The target is the iron complex outer membrane receptor protein from Bacteroidaceae.

Target sequence: MTSLDTLVRRLHEGGCTLVVAQGDDVRLFTRRGVVDLMDLTDNDPAFLHGALVADKVVGKGAAALLVKGGVTALHTDLISRPALDLLSRAGIDVTYDTLTDHIVNRDGTDWCPVERLCRPLDNIDEMVDAIRAFIHRKQTTL

Starting binder sequence: QSVEDLNEREREAFEYLRMFFEALGYAKNAEEAARLALEEIAQMSPEETEEVVKFFKELEDYL

Here is the predicted structure of the unmutated complex.
Amino acid sequence: MTSLDTLVRRLHEGGCTLVVAQGDDVRLFTRRGVVDLMDLTDNDPAFLHGALVADKVVGKGAAALLVKGGVTALHTDLISRPALDLLSRAGIDVTYDTLTDHIVNRDGTDWCPVERLCRPLDNIDEMVDAIRAFIHRKQTTL
Amino acid sequence: QSVEDLNEREREAFEYLRMFFEALGYAKNAEEAARLALEEIAQMSPEETEEVVKFFKELEDYL
Repeated sequence: MTSLDTLVRRLHEGGCTLVVAQGDDVRLFTRRGVVDLMDLTDNDPAFLHGALVADKVVGKGAAALLVKGGVTALHTDLISRPALDLLSRAGIDVTYDTLTDHIVNRDGTDWCPVERLCRPLDNIDEMVDAIRAFIHRKQTTL
Repeated sequence: QSVEDLNEREREAFEYLRMFFEALGYAKNAEEAARLALEEIAQMSPEETEEVVKFFKELEDYL
């Protein structure tokens, strides 16, 4: 049986930002955290349900997707307070290295845009739907 | 006010806002989403319009 500690070790070996295990089926992902989680939510939700997750960074948007997916446990290197609150309310087992008030953008100048988007929202489906709309908009704009 | 009366920045904000309202379920259909977006634009200063466009563009680039 694949353990959460095994996923964390693999995450830290590099080349990925997200590791998800459904039983012995372990998959690695490399895109921004919410993008791969959204893909799984829309196209392979059975893989997420009951899964173990190791992630580099979990903000409120990623947390909403993890709740929607029905994951069992998460370890993350960095988590925001809003993300932790959502996961705790959903009864998901969470461990983390660092807790911060909010996730910042790549430049460090402001909140991560997904964190800002989700900041005023409390409904899981609203957050997931909003994130989905913007992911799909980018994918159709060439 | 109607969509035809909007300047370019307002049109950009309008498209983001109507998509946002529809995605969140605040609007029952595309026509209502457009109406809500126009109402929001009408209450916004030029500075607020710029911030809305900047935010949604940053979100798109992030995702």

All structures and outcomes here are computed predictions, and none has been tested by experiment.

## Candidate 1

The mutation is L to E at position 59, in binder helix 3. The starting design has no reliable placement on the target, so the contacts of L59 are unknown. In the model, the mutation renders the binder less sticky toward the target. The variant cannot be placed either, leaving no contacts to explain the decline.

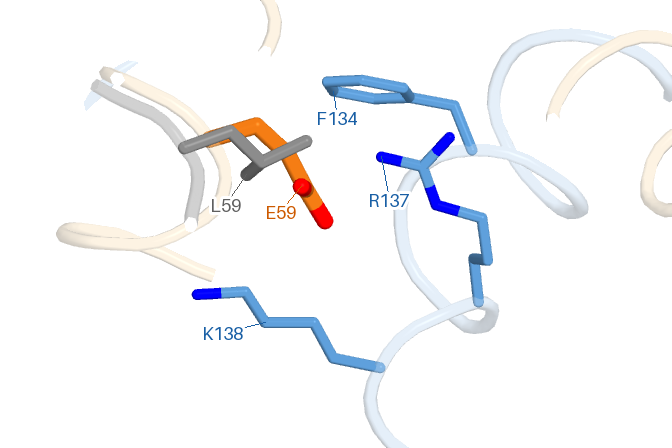
L to E at position 59 near target F134, R137 and K138 (blue), with the old binder laid onto the new pose, the old side chain gray and the new one orange. Throughout, dashed lines are the polar contacts of just the one model drawn; the discussion ignores those that don't recur across predictions.

## Candidate 2

Binder helix 1 takes L to V at position 24, where the leucine likewise has no assignable contacts. This binder is a stronger predicted hit than the starting design and becomes the running best. It adopts a defined pose, with V24 against target L121. The shorter valine may fit where leucine does not.

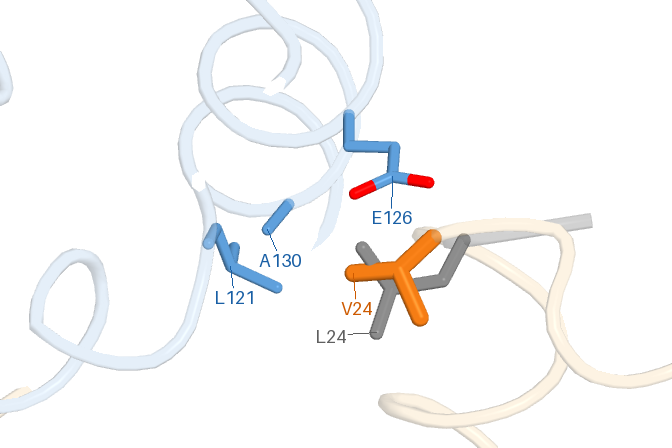
L to V at position 24, with target L121, E126 and A130.

## Candidate 3

L to W at position 59 replaces a leucine that now rests on target P113, V114, L117 and F134. The mutation is predicted to be highly unfavorable for binding. The pose becomes uncertain, suggesting that this nonpolar patch cannot accommodate the bulky indole ring.

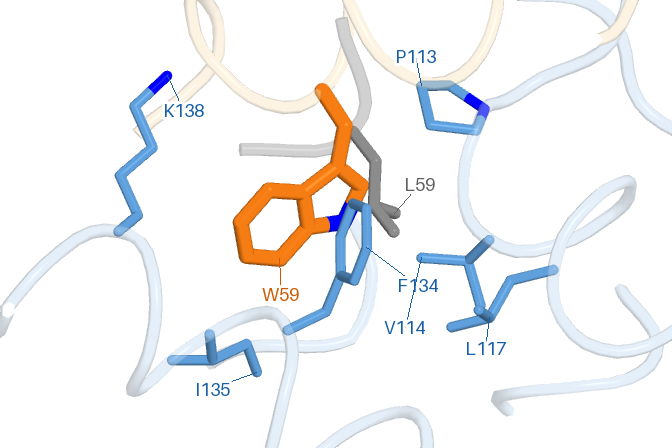
L to W at position 59, with target P113, V114, L117 and F134.

## Candidate 4

M to I at position 19 alters a helix 1 residue that contacts target F134 and R137. The mutation is expected to strengthen the complex and is carried forward. I19 keeps the same partners, while binder Y16 loses target F134 and binder L63 loses target V114. Isoleucine, being less flexible than methionine, may provide similar packing at a lower cost in ordering the side chain.

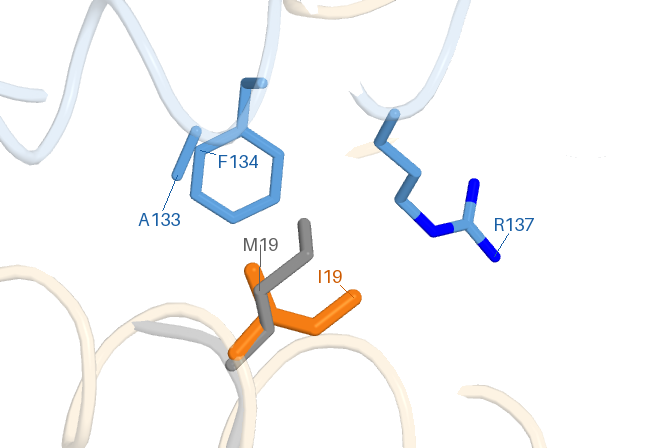
M to I at position 19, with target A133, F134 and R137.

## Candidate 5

F to Q at position 56 replaces a helix 3 ring that lies against target F134. The mutation seems to diminish predicted affinity. Q56 only grazes target R137, and binder Y16 shifts from R137 to F134. A polar amide is probably a poor substitute for phenylalanine beside the target's aromatic ring.

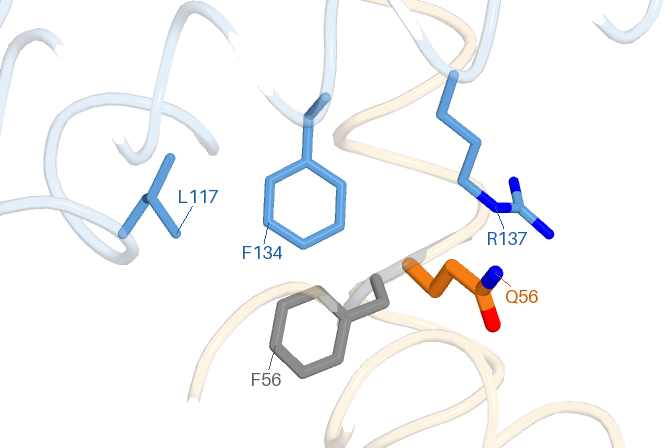
F to Q at position 56, with target L117, F134 and R137.

## Candidate 6

L to I at position 59 reshapes the side chain that meets target P113, V114, L117 and F134. Modelled with the target, the variant is a much weaker binder, and it has no dependable pose. Isoleucine matches leucine in size and nonpolar character but branches closer to the backbone, so shape appears to matter here.

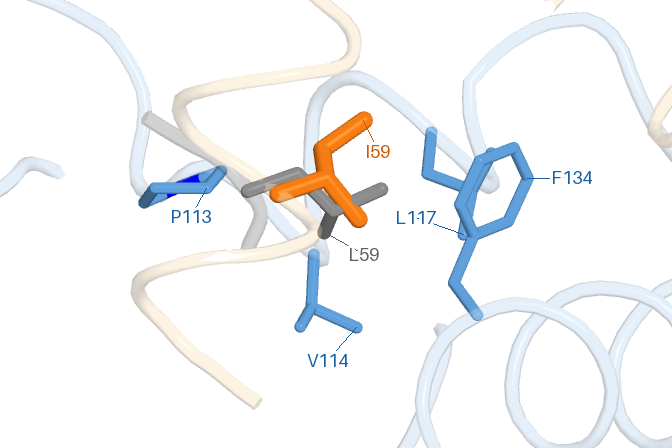
L to I at position 59, with target P113, V114, L117 and F134.

## Candidate 7

This candidate combines A to S at position 23 with L to F at position 59. Binder A23, in helix 1, lightly brushes target D129, A130 and A133, while L59 covers target P113, V114, L117 and F134. The pair renders the modelled binder far less sticky, and its placement becomes unreliable. Neither mutation is isolated, although a poorly fitting ring would agree with the earlier results at position 59.

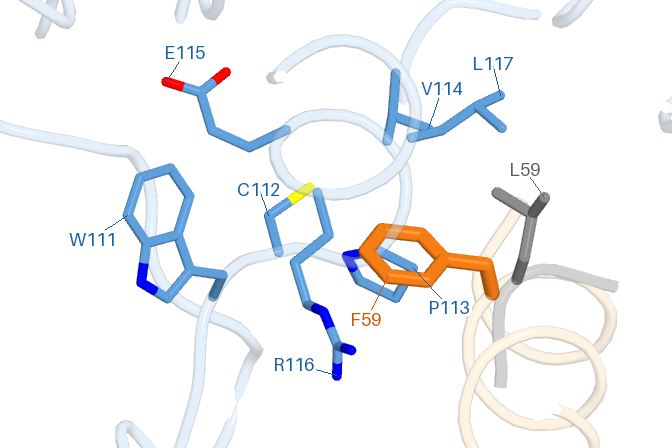
L to F at position 59, with the variant laid onto the earlier design's pose beside target P113, V114 and L117.

## Candidate 8

Helix 1 receives F to I at position 20 and V to K at position 24. Binder F20 contacts target L117 and F134, and binder V24 contacts target L121. The result is a far weaker predicted hit than the running best, with no settled pose. Losing the ring, placing a charge beside a target leucine, or both could be responsible.

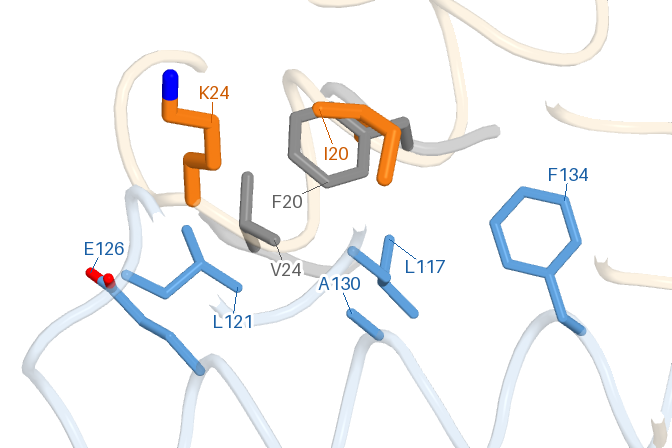
F to I at position 20 and V to K at position 24, with target L117, L121, E126 and F134.

## Candidate 9

V to R at position 24 replaces the valine that touches target L121. The mutation is computed to be unfavorable for binding. R24 still reaches L121, and binder L63 regains target V114, so the contacts alone do not explain the decline. Since leucine also fares worse than valine, the site may prefer a compact side chain.

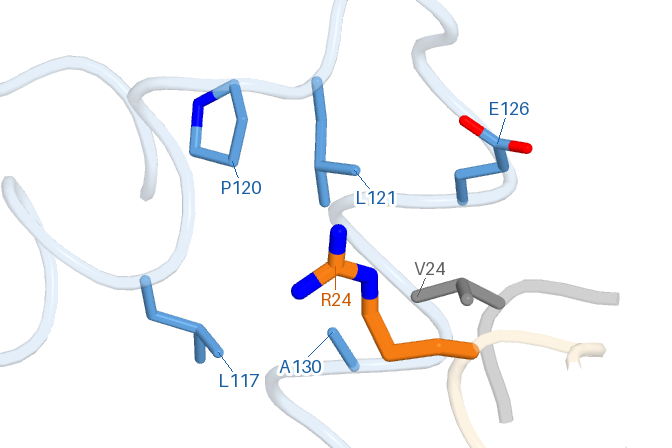
V to R at position 24, with target P120, L121 and E126.

## Candidate 10

I to V at position 19 accompanies Y to I at position 62. Binder I19 contacts target F134 and R137, while Y62, in helix 3, lies on target G33, C112, P113 and V114. The pair is expected to leave the strength of the complex about unchanged and is not kept. V19 retains F134, and I62 retains P113 and V114. These nonpolar contacts may be the ones that matter most, although opposing effects could also cancel.

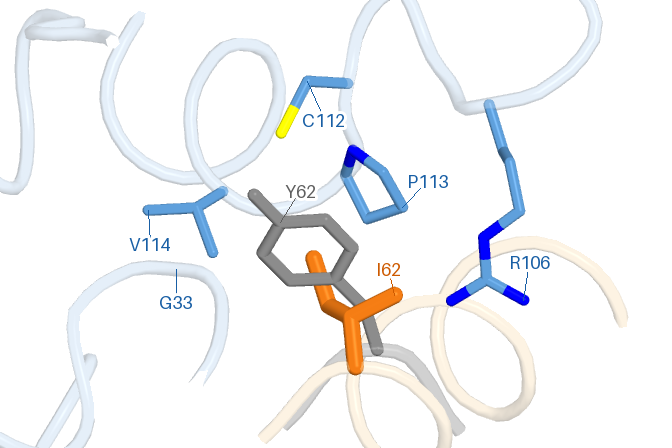
Y to I at position 62, with target G33, C112, P113 and V114.

## Candidate 11

Helix 3 takes T to V at position 49 and E to L at position 60. Binder T49 has no persistent target contact, whereas E60 forms a salt bridge with target R137 and a backbone hydrogen bond to target K138. The pair seems to enhance predicted affinity greatly, and both mutations enter the running best.

L60 keeps the backbone bond and lies against target F134, R137 and K138, while V49 still has no steady partner. Binder F20 gains target L121, and binder Y16 loses R137. Covering the ring and the hydrocarbon stems of arginine and lysine may be worth more than the salt bridge, but a contribution from V49 cannot be excluded.

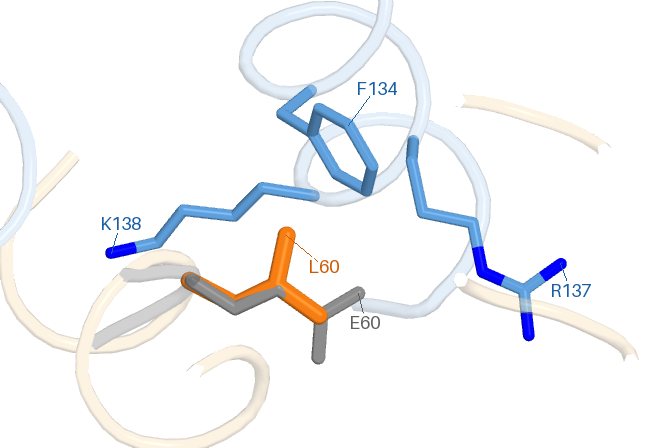
E to L at position 60, with target F134, R137 and K138.

## Candidate 12

F to Y at position 20 adds a hydroxyl to the ring that contacts target L117, L121 and F134. The modelled variant binds about as well as the running best and is not adopted. Y20 loses L121 but holds L117 and F134, suggesting that either ring supplies the important packing.

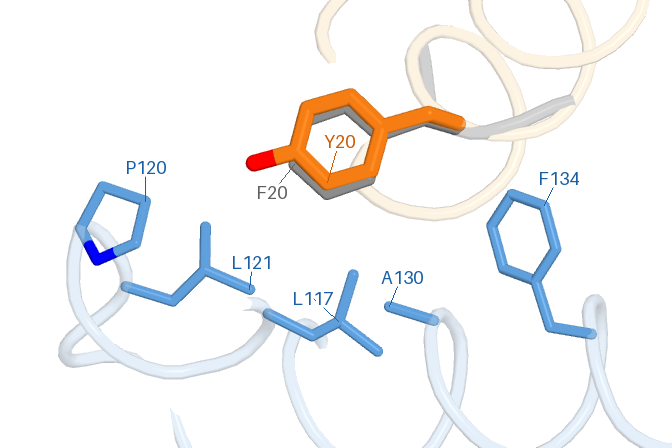
F to Y at position 20, with target L117, L121 and F134.

## Candidate 13

I to V at position 41 shortens a helix 2 residue with no lasting target contact. The mutation renders the binder about as sticky as before in the prediction and is set aside. V41 also stays out of the interface, and the fold presumably tolerates the smaller side chain.

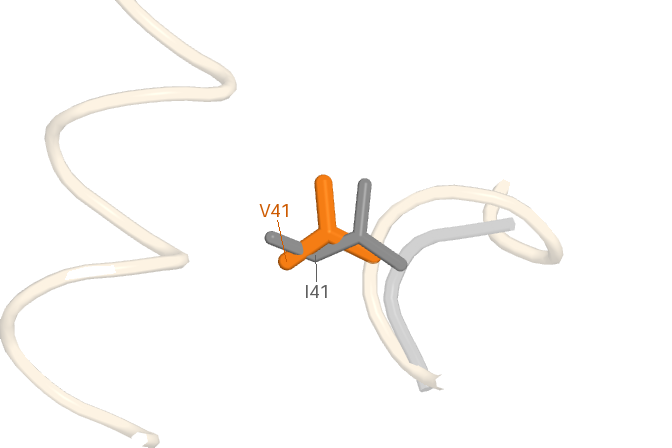
I to V at position 41, with no target residue close enough to draw.

## Candidate 14

F to Y at position 20 is paired with E to L at position 22, also in helix 1. Binder F20 touches target L117, L121 and F134, while E22 has no regular target partner. This binder is a comparable predicted hit to the running best, which stays in place. Y20 again keeps L117 and F134. L22 does not engage the target, which probably explains why its nonpolar surface brings no evident gain.

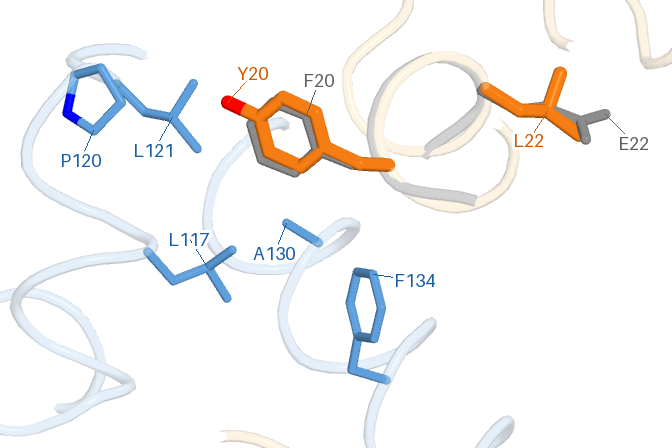
F to Y at position 20 and E to L at position 22, with target L117, L121 and F134.

## Candidate 15

F to Y at position 20 now accompanies Y to K at position 26. Binder F20 contacts target L117, L121 and F134, and Y26, in a binder loop, just skims L121. The combination is predicted to be neutral for binding and is not retained. Y20 keeps L117 and F134, and neither new residue holds L121, so the glancing loop contact appears dispensable.

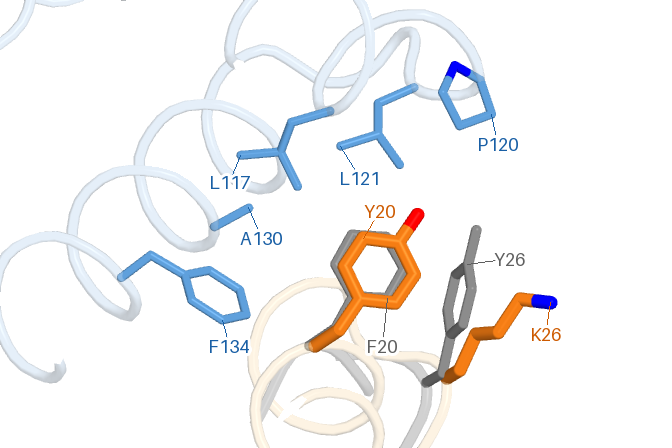
F to Y at position 20 and Y to K at position 26, with target L117, L121 and F134.

## Candidate 16

L to M at position 63 changes the binder's C-terminal residue, which sits against target F134 and I135. The mutation is expected to weaken the complex substantially. M63 keeps these partners and adds target I131, so the contacts do not account for the loss. One possibility is that a flexible methionine at the chain end is costly to hold in place.

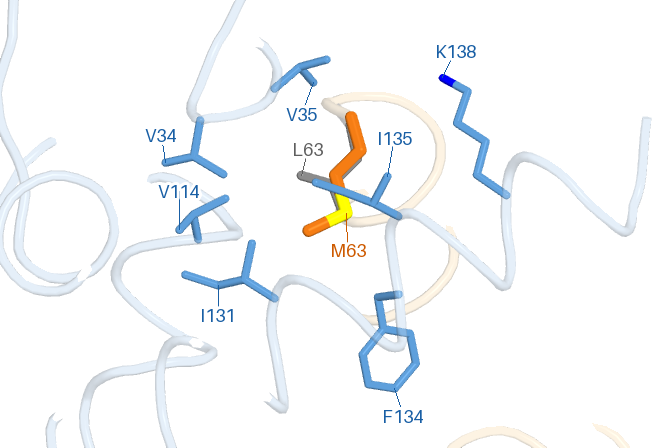
L to M at position 63, with target I131, F134 and I135.

## Candidate 17

Q to S at position 43 alters a helix 2 residue that makes no consistent target contact. The mutation seems to leave predicted affinity intact and is not kept. S43 is similarly unengaged, as might be expected of a harmless polar exchange outside the interface.

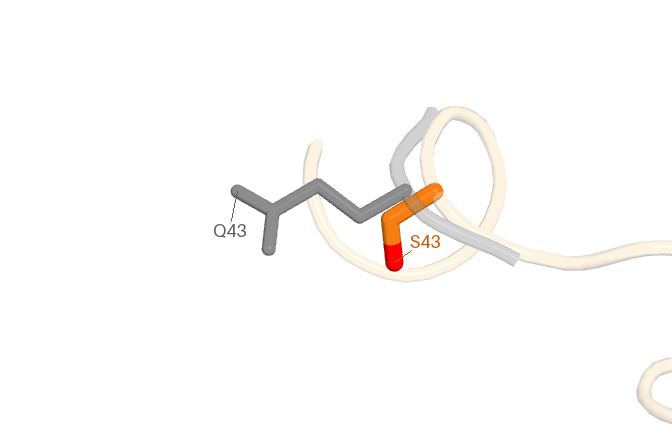
Q to S at position 43, with no target residue near enough to show.

## Candidate 18

L to Q at position 60 replaces the leucine that covers target F134, R137 and K138 and makes a backbone hydrogen bond to K138. Modelled in complex, the variant is a far weaker binder. Q60 hydrogen-bonds to R137 and to the backbone of F134, but packs only against R137 and loses the K138 bond. Binder Y16 regains target R137, and binder F20 loses target L121. Polar bonds apparently cannot replace the nonpolar packing, which supports a role for L60 in the gain of candidate 11.

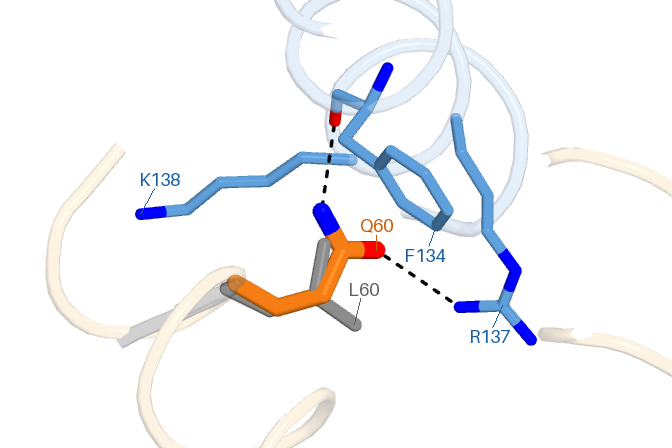
L to Q at position 60, with target F134, R137 and K138.

## Candidate 19

R to S at position 18 removes a charge from a helix 1 site with no stable target contact. The mutation renders the modelled binder no more or less sticky, and the running best stands. S18 also lacks a target partner, so this charge probably matters little to the interface.

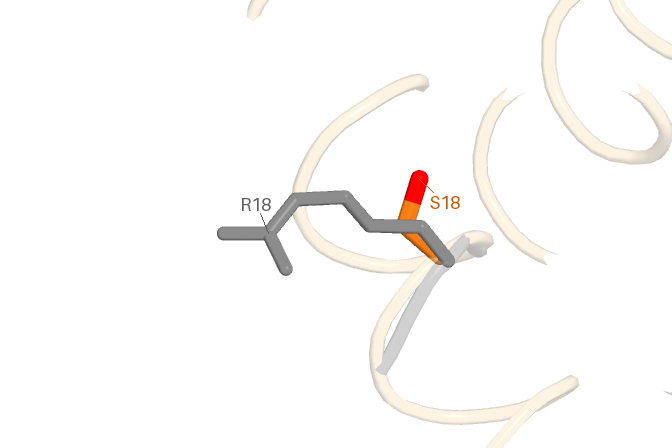
R to S at position 18, with no target residue close enough to appear.

## What the predictions favor

The best design overall is candidate 11, which has a confidently modelled interface and is predicted to bind far better than the start. It carries M to I at position 19, L to V at position 24, T to V at position 49 and E to L at position 60.

Final binder sequence: QSVEDLNEREREAFEYLRIFFEAVGYAKNAEEAARLALEEIAQMSPEEVEEVVKFFKELLDYL

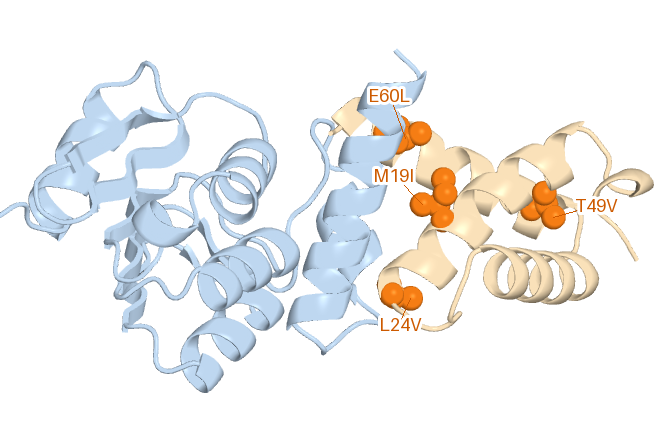
The final complex, with the target pale blue, the binder pale orange and the side chains that differ from the start as orange spheres.

The predictions favor a closely fitted nonpolar face, formed by binder helices 1 and 3 and centered on target F134. In helix 1, they favor a branched side chain such as isoleucine at position 19, against target F134 and R137. Position 20 accepts phenylalanine or tyrosine over target L117 and F134. Position 24 does best with compact valine, which meets target L121 and E126 in the final model.

In helix 3 and the chain end, the predictions favor phenylalanine at position 56 and leucines at positions 59, 60 and 63, all touching target F134. Binder L59 also covers target P113, V114 and L117, L60 lies along target R137 and K138, and L63 reaches target I135. Binder F55 adds packing with target P113, R116 and L117, and binder D61 makes a backbone hydrogen bond to K138, though neither is varied. Binder Y62 rests on target C112, P113 and V114 with a backbone hydrogen bond to target R32, and isoleucine is tolerated there alongside valine at position 19.

The predictions disfavor arginine at position 24 and polar side chains at positions 56, 59 and 60, even where they add hydrogen bonds. Nonpolar character alone is not enough, since tryptophan or isoleucine at position 59 and methionine at position 63 sharply reduce predicted binding. Positions 18, 22, 26, 41 and 43 tolerate the mutations tried, whereas the leucines around target F134 appear best left in place.